# Nanobody replacements against a Peronosporaceae polyprotein

The surface covered by this nanobody combines an extended strand near the target's N terminus with neighbouring helices and loops. The target is a polyprotein from Peronosporaceae, or possibly one domain of it. Every structure and effect described here is computed, and none comes from a binding measurement.

Target sequence: MTPRLHEFKMDAGTAMAKHLNAFDELVVGIQKLGEPVDEARQLVVLLNSLPAEYELISSIIENAKDITLTEVKEKLLKECERL

Starting nanobody: DVQLVESGGGLVQAGGSLRLSCAASGFTFSDHHMYWGRQAPGKGREWVSGISADGKKTAYASSVKGRFTISRDNAKNTLYLQMNNLKPEDTALYYCVKKPSDPSSGSSLSGLLFYWGQGTQVTVSS

Predicted starting complex, target first:
Amino acid sequence: MTPRLHEFKMDAGTAMAKHLNAFDELVVGIQKLGEPVDEARQLVVLLNSLPAEYELISSIIENAKDITLTEVKEKLLKECERL
Amino acid sequence: DVQLVESGGGLVQAGGSLRLSCAASGFTFSDHHMYWGRQAPGKGREWVSGISADGKKTAYASSVKGRFTISRDNAKNTLYLQMNNLKPEDTALYYCVKKPSDPSSGSSLSGLLFYWGQGTQVTVSS
Repeated sequence: MTPRLHEFKMDAGTAMAKHLNAFDELVVGIQKLGEPVDEARQLVVLLNSLPAEYELISSIIENAKDITLTEVKEKLLKECERL
Repeated sequence: DVQLVESGGGLVQAGGSLRLSCAASGFTFSDHHMYWGRQAPGKGREWVSGISADGKKTAYASSVKGRFTISRDNAKNTLYLQMNNLKPEDTALYYCVKKPSDPSSGSSLSGLLFYWGQGTQVTVSS
């Protein structure tokens, strides 16, 4: 009966727009319960949730200066189209 | 030793209702936010609802808002989910969910982790 530890992850075959919506709903839900989730933590969680085909763009994003979460989401949507 | 045991699932017609329960042990239940998650066949895990440790704050995914009600009884270490107006798309394994007791949770740079129970099956027929 031991509970299993799972990380928030993008489902195989899911459109990026759908994944970003699920991410946003989870973050807003956590915040509504009174737990702050700042933008830097949101970025780490989002990038860690992505499958291997996004590893290169994730590395570029992690090294980008002053990139916003909104800009990250836009880049991920474009990368999904390219893939 | 965290234990999360879900019950109350079953087969129900669309428009019907079910009440899920989760018996929790191995931690101080009243100190922790609790959540419900679900996993539909062939899909990944989806956050459904959350409730604050003291039960005063709740949150819902847009797909269930207005139909599902999360609650807790801290004296009985039990989490509940009242599901009304069930739809076929609500068919899933439903899980009682807890965030790890991580003293560095506010400063963690790792991914967002959750403990999930064994699940209770909800099947909604049309």

Residues are numbered sequentially along each chain, not by an antibody convention. Each step makes replacements in the parent sequence, the best nanobody so far.

## Step 1: Lys57Tyr

Lys57, in the binder's CDR2, rests against target Leu33. Should it become tyrosine, recognition of the target is predicted to deteriorate sharply. The variant has no reliable placement, so the cause is uncertain; a rigid ring may fit poorly where a flexible chain lay. The parent stays.

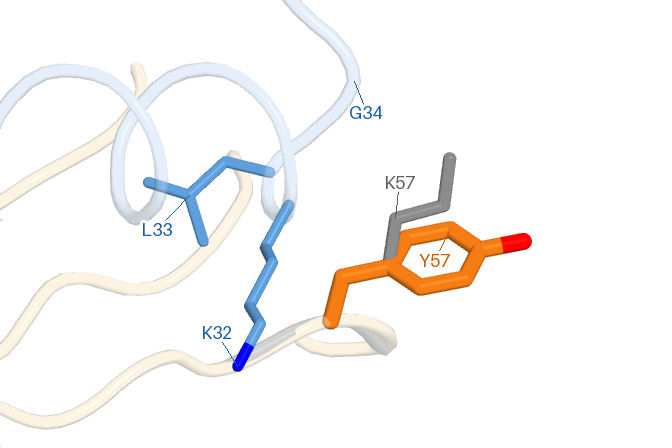
Lys57Tyr on the parent's pose, with the old side chain gray, the new one orange, and target Lys32, Leu33 and Gly34 blue. The close-ups each come from a single predicted structure, whose polar contacts are dashed; the description keeps to bonds found in a majority of the models.

## Step 2: Ser52Asn and Leu112Phe

Ser52 in CDR2 grazes target Leu33. Leu112 in CDR3 pairs its backbone with target Phe8 and packs against Leu26 and Val45. Against the target, the double variant performs better than the parent in the model.

Asn52 now packs on Leu33. Phe112 keeps the leucine's contacts and also reaches target Val27, Ile30, Val37 and Arg41, while binder Ser108 gains a backbone hydrogen bond to Arg41. The ring plausibly fills a largely hydrophobic pocket more completely, although neither replacement can be credited alone. Both are carried forward.

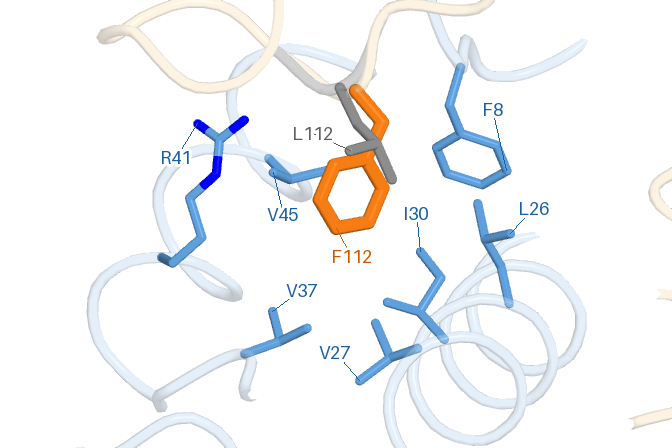
Leu112Phe among target Phe8, Leu26, Val27, Ile30, Val37, Arg41 and Val45.

## Step 3: Phe114Pro

Phe114 in CDR3 forms a backbone hydrogen bond with His6 of the target strand. With proline here, the predicted hold on the target loosens greatly, and no dependable complex emerges. Proline lacks both the aromatic ring and the amide hydrogen used in strand pairing, and either loss could matter. Phe114 is retained.

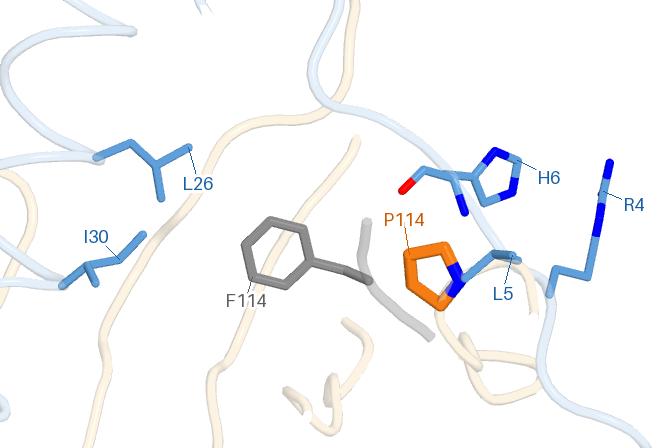
Phe114Pro laid onto the parent's pose, near target Leu5, His6, Leu26 and Ile30.

## Step 4: Ser107Trp

Ser107 in CDR3 only brushes target Arg41. With tryptophan in place, the binder is expected to bind worse. Trp107 packs against Arg41 and makes a backbone hydrogen bond to it, but binder Phe112 loses its own contact with that arginine. The new interaction may come at the expense of a more useful one. The parent is kept.

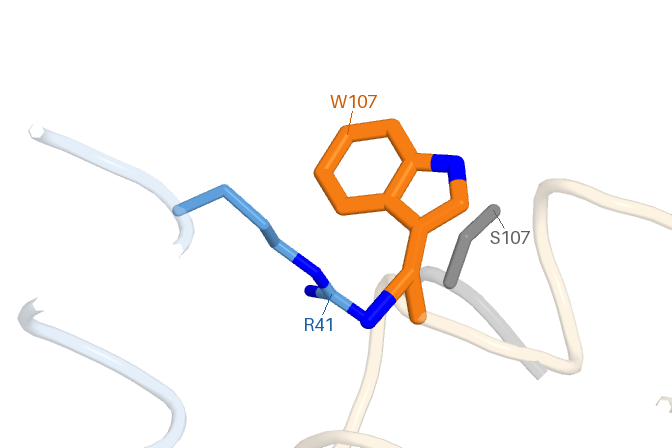
Ser107Trp beside target Arg41.

## Step 5: Phe114Leu

This replacement returns to the binder residue paired with target His6. Should leucine take that place, predicted recognition will deteriorate severely. The model cannot position the variant with confidence. Leucine is hydrophobic and can still form backbone hydrogen bonds, so the size or flat shape of phenylalanine probably matters too. The replacement is dropped.

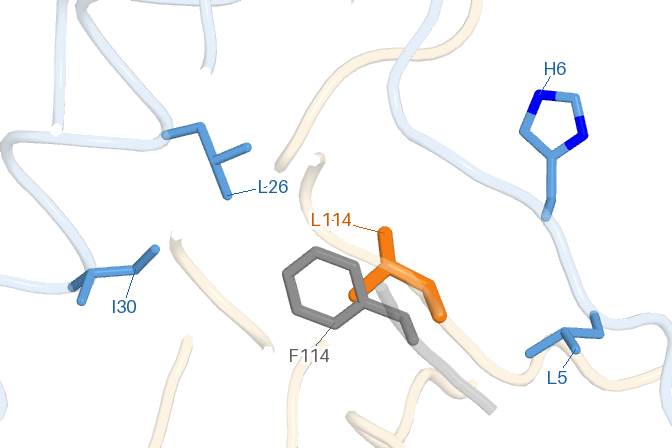
Phe114Leu near target Leu5, His6, Leu26 and Ile30.

## Step 6: Ala59Trp

Ala59 in CDR2 sits against Gly29 and Lys32 on a target helix. The tryptophan variant performs far worse than the parent in the prediction.

Trp59 adds contacts with target Glu25 and Val28. However, binder Trp47 comes away from Glu25 and Gly29, and Phe112 loses its backbone bond to target Phe8. The bulky indole seems to wedge the partners apart where a methyl group lets them lie close. Alanine stays.

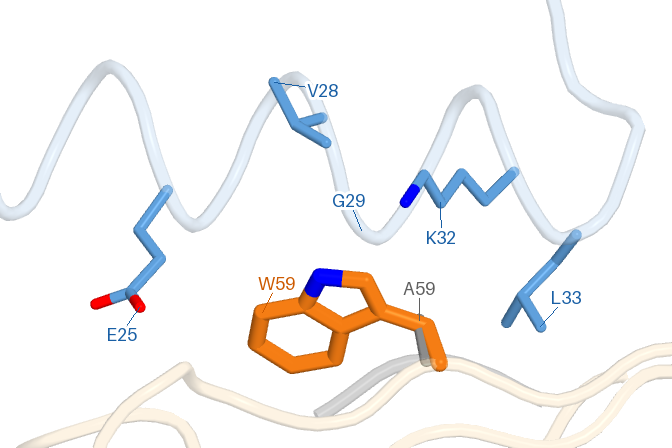
Ala59Trp facing target Glu25, Val28, Gly29, Lys32 and Leu33.

## Step 7: Phe114Met

Here methionine replaces the phenylalanine opposite target His6. The modelled hold loosens. Met114 preserves the backbone bond, but binder Ser108 and Phe112 both lose their contacts with target Arg41. A long, flexible side chain may stand in partly for the ring while supporting the rest of CDR3 less well. The parent is unchanged.

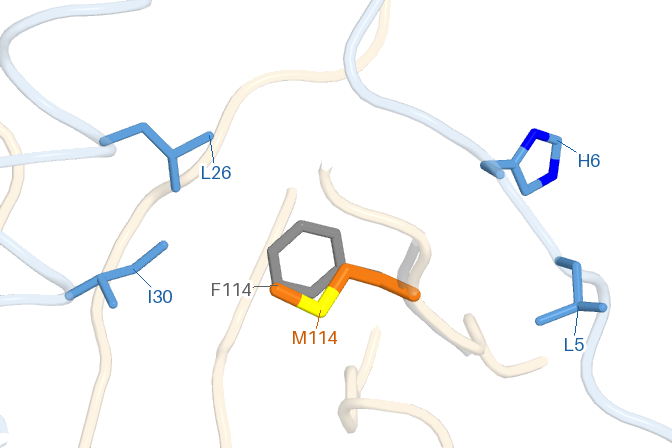
Phe114Met with target Leu5, His6, Leu26 and Ile30.

## Step 8: Ser108Asp and Phe114Tyr

Both CDR3 residues make backbone hydrogen bonds, Ser108 to target Arg41 and Phe114 to target His6. With the two replacements in place, predicted binding is much worse, and the binder's position is unresolved. The added charge might disturb the loop, or the tyrosine hydroxyl might suit nonpolar surroundings poorly, but the effects cannot be separated. Neither is kept.

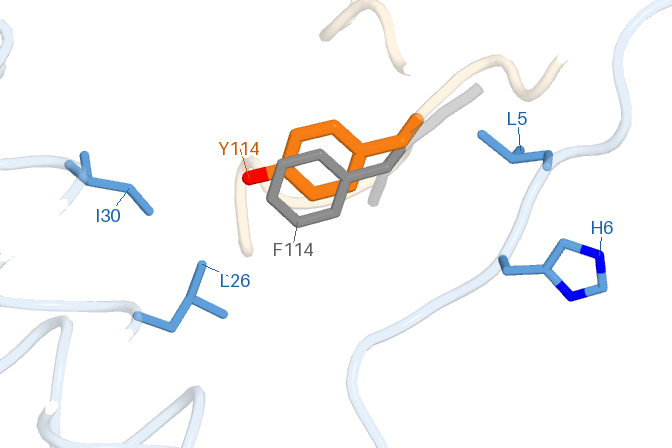
Phe114Tyr laid onto the parent's pose, near target Leu5, His6, Leu26 and Ile30.

## Step 9: Leu113Tyr

Leu113 in CDR3 lies across Leu5 and Glu7 of the target strand. Should tyrosine replace it, recognition is predicted to improve. Tyr113 keeps both contacts and adds a hydrogen bond to Glu7. Tyrosine probably suits this mixed surface because it offers a ring to the leucine and a hydroxyl to the glutamate. It joins the parent sequence.

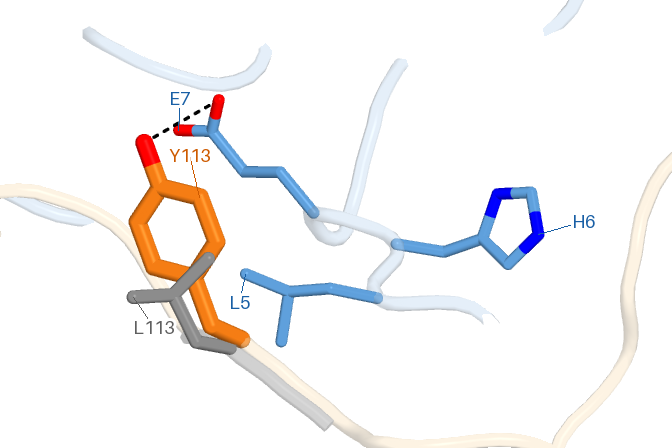
Leu113Tyr over target Leu5, His6 and Glu7.

## Step 10: Gly50Asn

Gly50 in CDR2 makes only marginal contact with target Leu33. In the calculation, the asparagine variant performs far worse than the parent, with no trustworthy binding arrangement. There may be little room for a side chain here, so a residue with almost no contact is not necessarily free to change. Glycine remains.

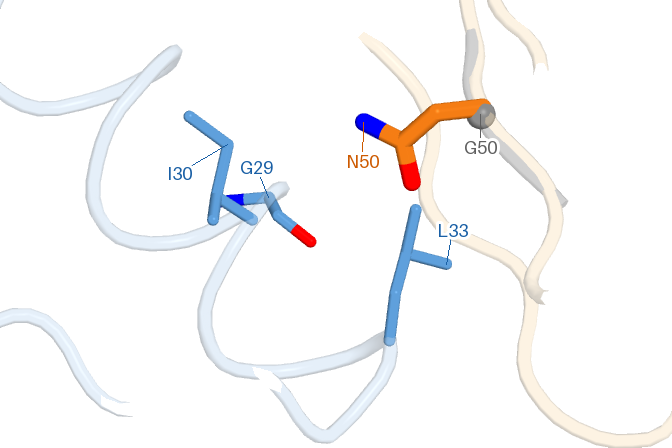
Gly50Asn laid onto the parent's pose, near target Gly29, Ile30 and Leu33.

## Step 11: Phe112Asn

Binder Phe112 pairs its backbone with target Phe8 and packs among Leu26, Ile30, Val37, Arg41 and Val45. With asparagine, the predicted hold loosens drastically, and the complex becomes uncertain. A small polar amide would underfill a pocket that accepts leucine or phenylalanine, and would find few hydrogen-bond partners there. The parent stands.

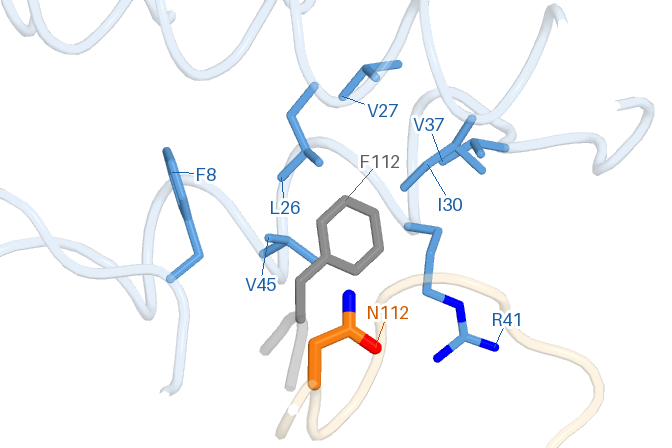
Phe112Asn among target Phe8, Leu26, Val27, Ile30, Val37, Arg41 and Val45.

## Step 12: Lys99Glu

Lys99 in CDR3 forms a salt bridge with Glu35 in a target loop. With glutamate in its place, the binder is expected to bind far worse. No credible placement is found. Reversing the charge would remove the bridge and could bring two carboxylates together. Lysine is retained.

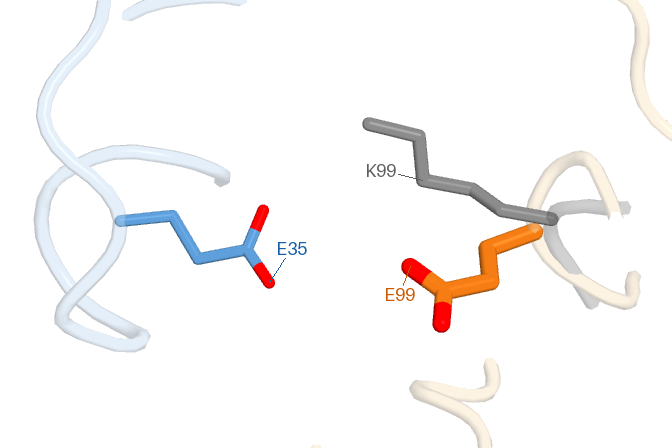
Lys99Glu opposite target Glu35.

## Step 13: Lys99Thr

The same binder lysine, the partner of target Glu35, now gives way to a short, neutral residue. Should threonine be used, predicted recognition will again deteriorate steeply, leaving the pose undefined. Threonine brings no charge repulsion, so the two results suggest that the lysine's positive charge, its reach or both are needed. The parent is kept.

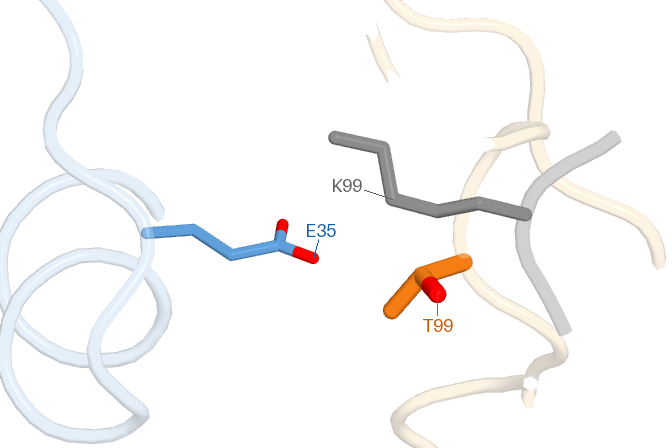
Lys99Thr opposite target Glu35.

## Step 14: Tyr35Trp and Gly50Phe

Tyr35 in CDR1 packs against target Leu33, which Gly50 in CDR2 just skims. This double variant performs worse than the parent in the model.

It also binds in a different pose. Trp35 contacts target Glu55 and Leu56 and hydrogen-bonds to the backbone of Glu53, while Phe50 meets Ala52 and Glu53. The added bulk may not fit around Leu33, though neither replacement can be singled out. Both are discarded.

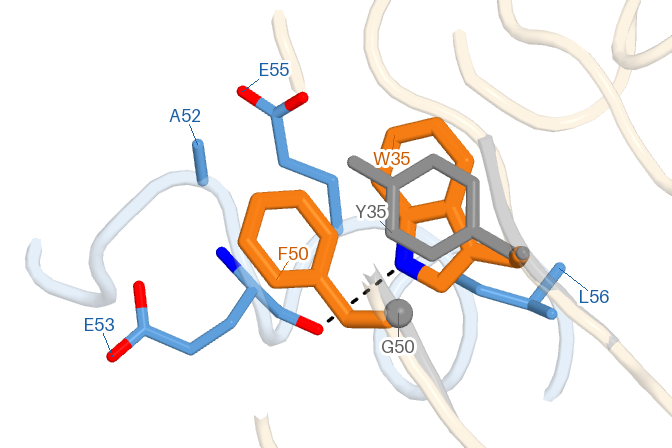
Tyr35Trp and Gly50Phe by target Ala52, Glu53, Glu55 and Leu56, with the parent overlaid on the variant's pose.

## Step 15: Thr58Leu and Phe114Gly

Thr58 in CDR2 lightly touches target Lys32 and Leu33. Binder Phe114 pairs with target His6 and, in the current parent, packs against Leu26. With both replacements, the computed hold loosens greatly, and no pose is well supported. Losing the ring would fit the earlier results at position 114, but Thr58Leu may also contribute. Neither goes forward.

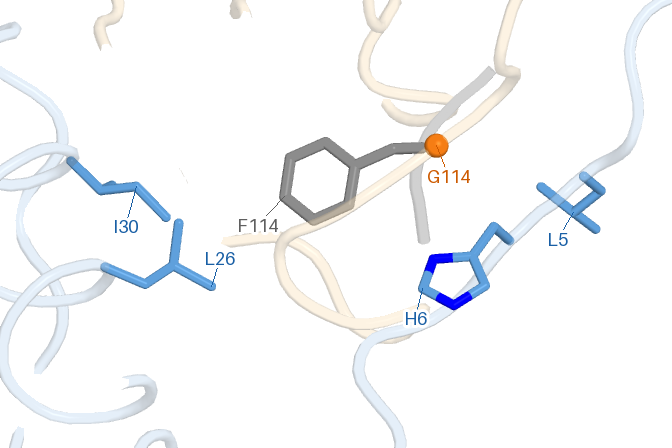
Phe114Gly near target Leu5, His6, Leu26 and Ile30.

## Step 16: Pro100Lys

Pro100 in CDR3 makes scant contact with target Leu5. With lysine in place, the binder is predicted to bind better.

Lys100 itself still only grazes Leu5. Elsewhere, binder Tyr35 and Lys99 gain packing against target Ile30, while Phe112 loses target Leu26 and binder Asp102 approaches the like-charged target Glu35. These mixed changes do not clearly explain the gain, though removing proline may let the loop settle differently. Lys100 enters the parent sequence.

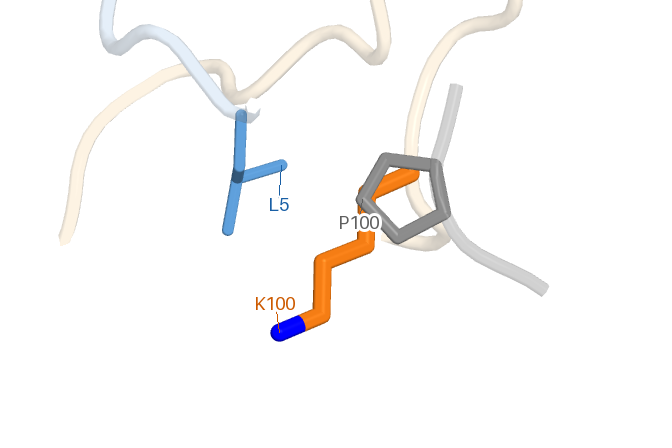
Pro100Lys beside target Leu5.

## Step 17: Tyr115Thr

Tyr115 in CDR3 covers target Pro3 and Leu5. Should it become threonine, recognition is expected to deteriorate. Thr115 reaches Pro3 alone. Binder Leu109 also loses its packing on target Val44, and Ser110 its backbone hydrogen bond to target Asn48. The larger ring probably both spans the strand surface and steadies the loop. Tyrosine stays.

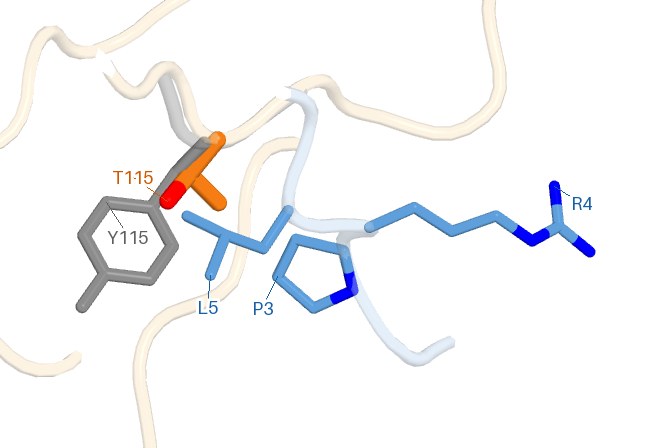
Tyr115Thr near target Pro3, Arg4 and Leu5.

## The resulting design

The best design carries Ser52Asn, Pro100Lys, Leu112Phe and Leu113Tyr. It is predicted to bind far better than the starting nanobody, and its interface is modelled with confidence.

Final nanobody: DVQLVESGGGLVQAGGSLRLSCAASGFTFSDHHMYWGRQAPGKGREWVSGINADGKKTAYASSVKGRFTISRDNAKNTLYLQMNNLKPEDTALYYCVKKKSDPSSGSSLSGFYFYWGQGTQVTVSS

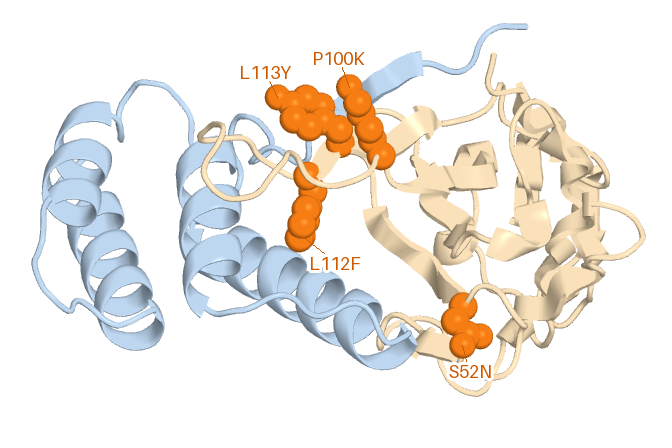
The whole final complex, with the target pale blue, the binder pale orange and the side chains that differ from the start as orange spheres.

## What this target wants from a binder

The predictions favor a binder that pairs its backbone with the target's N-terminal segment: Phe112 with target Phe8, Phe114 with His6 and Trp116 with Arg4. Side chains matter along this stretch too. Position 112 suits a large hydrophobic residue directed toward target Ile30, Val37 and Val45, and phenylalanine is preferred at 114 over every alternative tried. Tyrosine at 113 serves both target Leu5 and Glu7, while tyrosine at 115 spans Pro3 and Leu5.

Beyond the strand, the models favor lysine at 99 opposite target Glu35, and lysine over proline at 100, perhaps for loop shape. Against the target helix bearing Gly29 and Leu33, they favor small residues at 50 and 59 and the original lysine at 57.

They disfavor added bulk at those CDR2 positions or at 107, a small polar residue at 112 or 115, and loss of the lysine at 99. A new contact is a poor bargain when it displaces those that already seat the binder.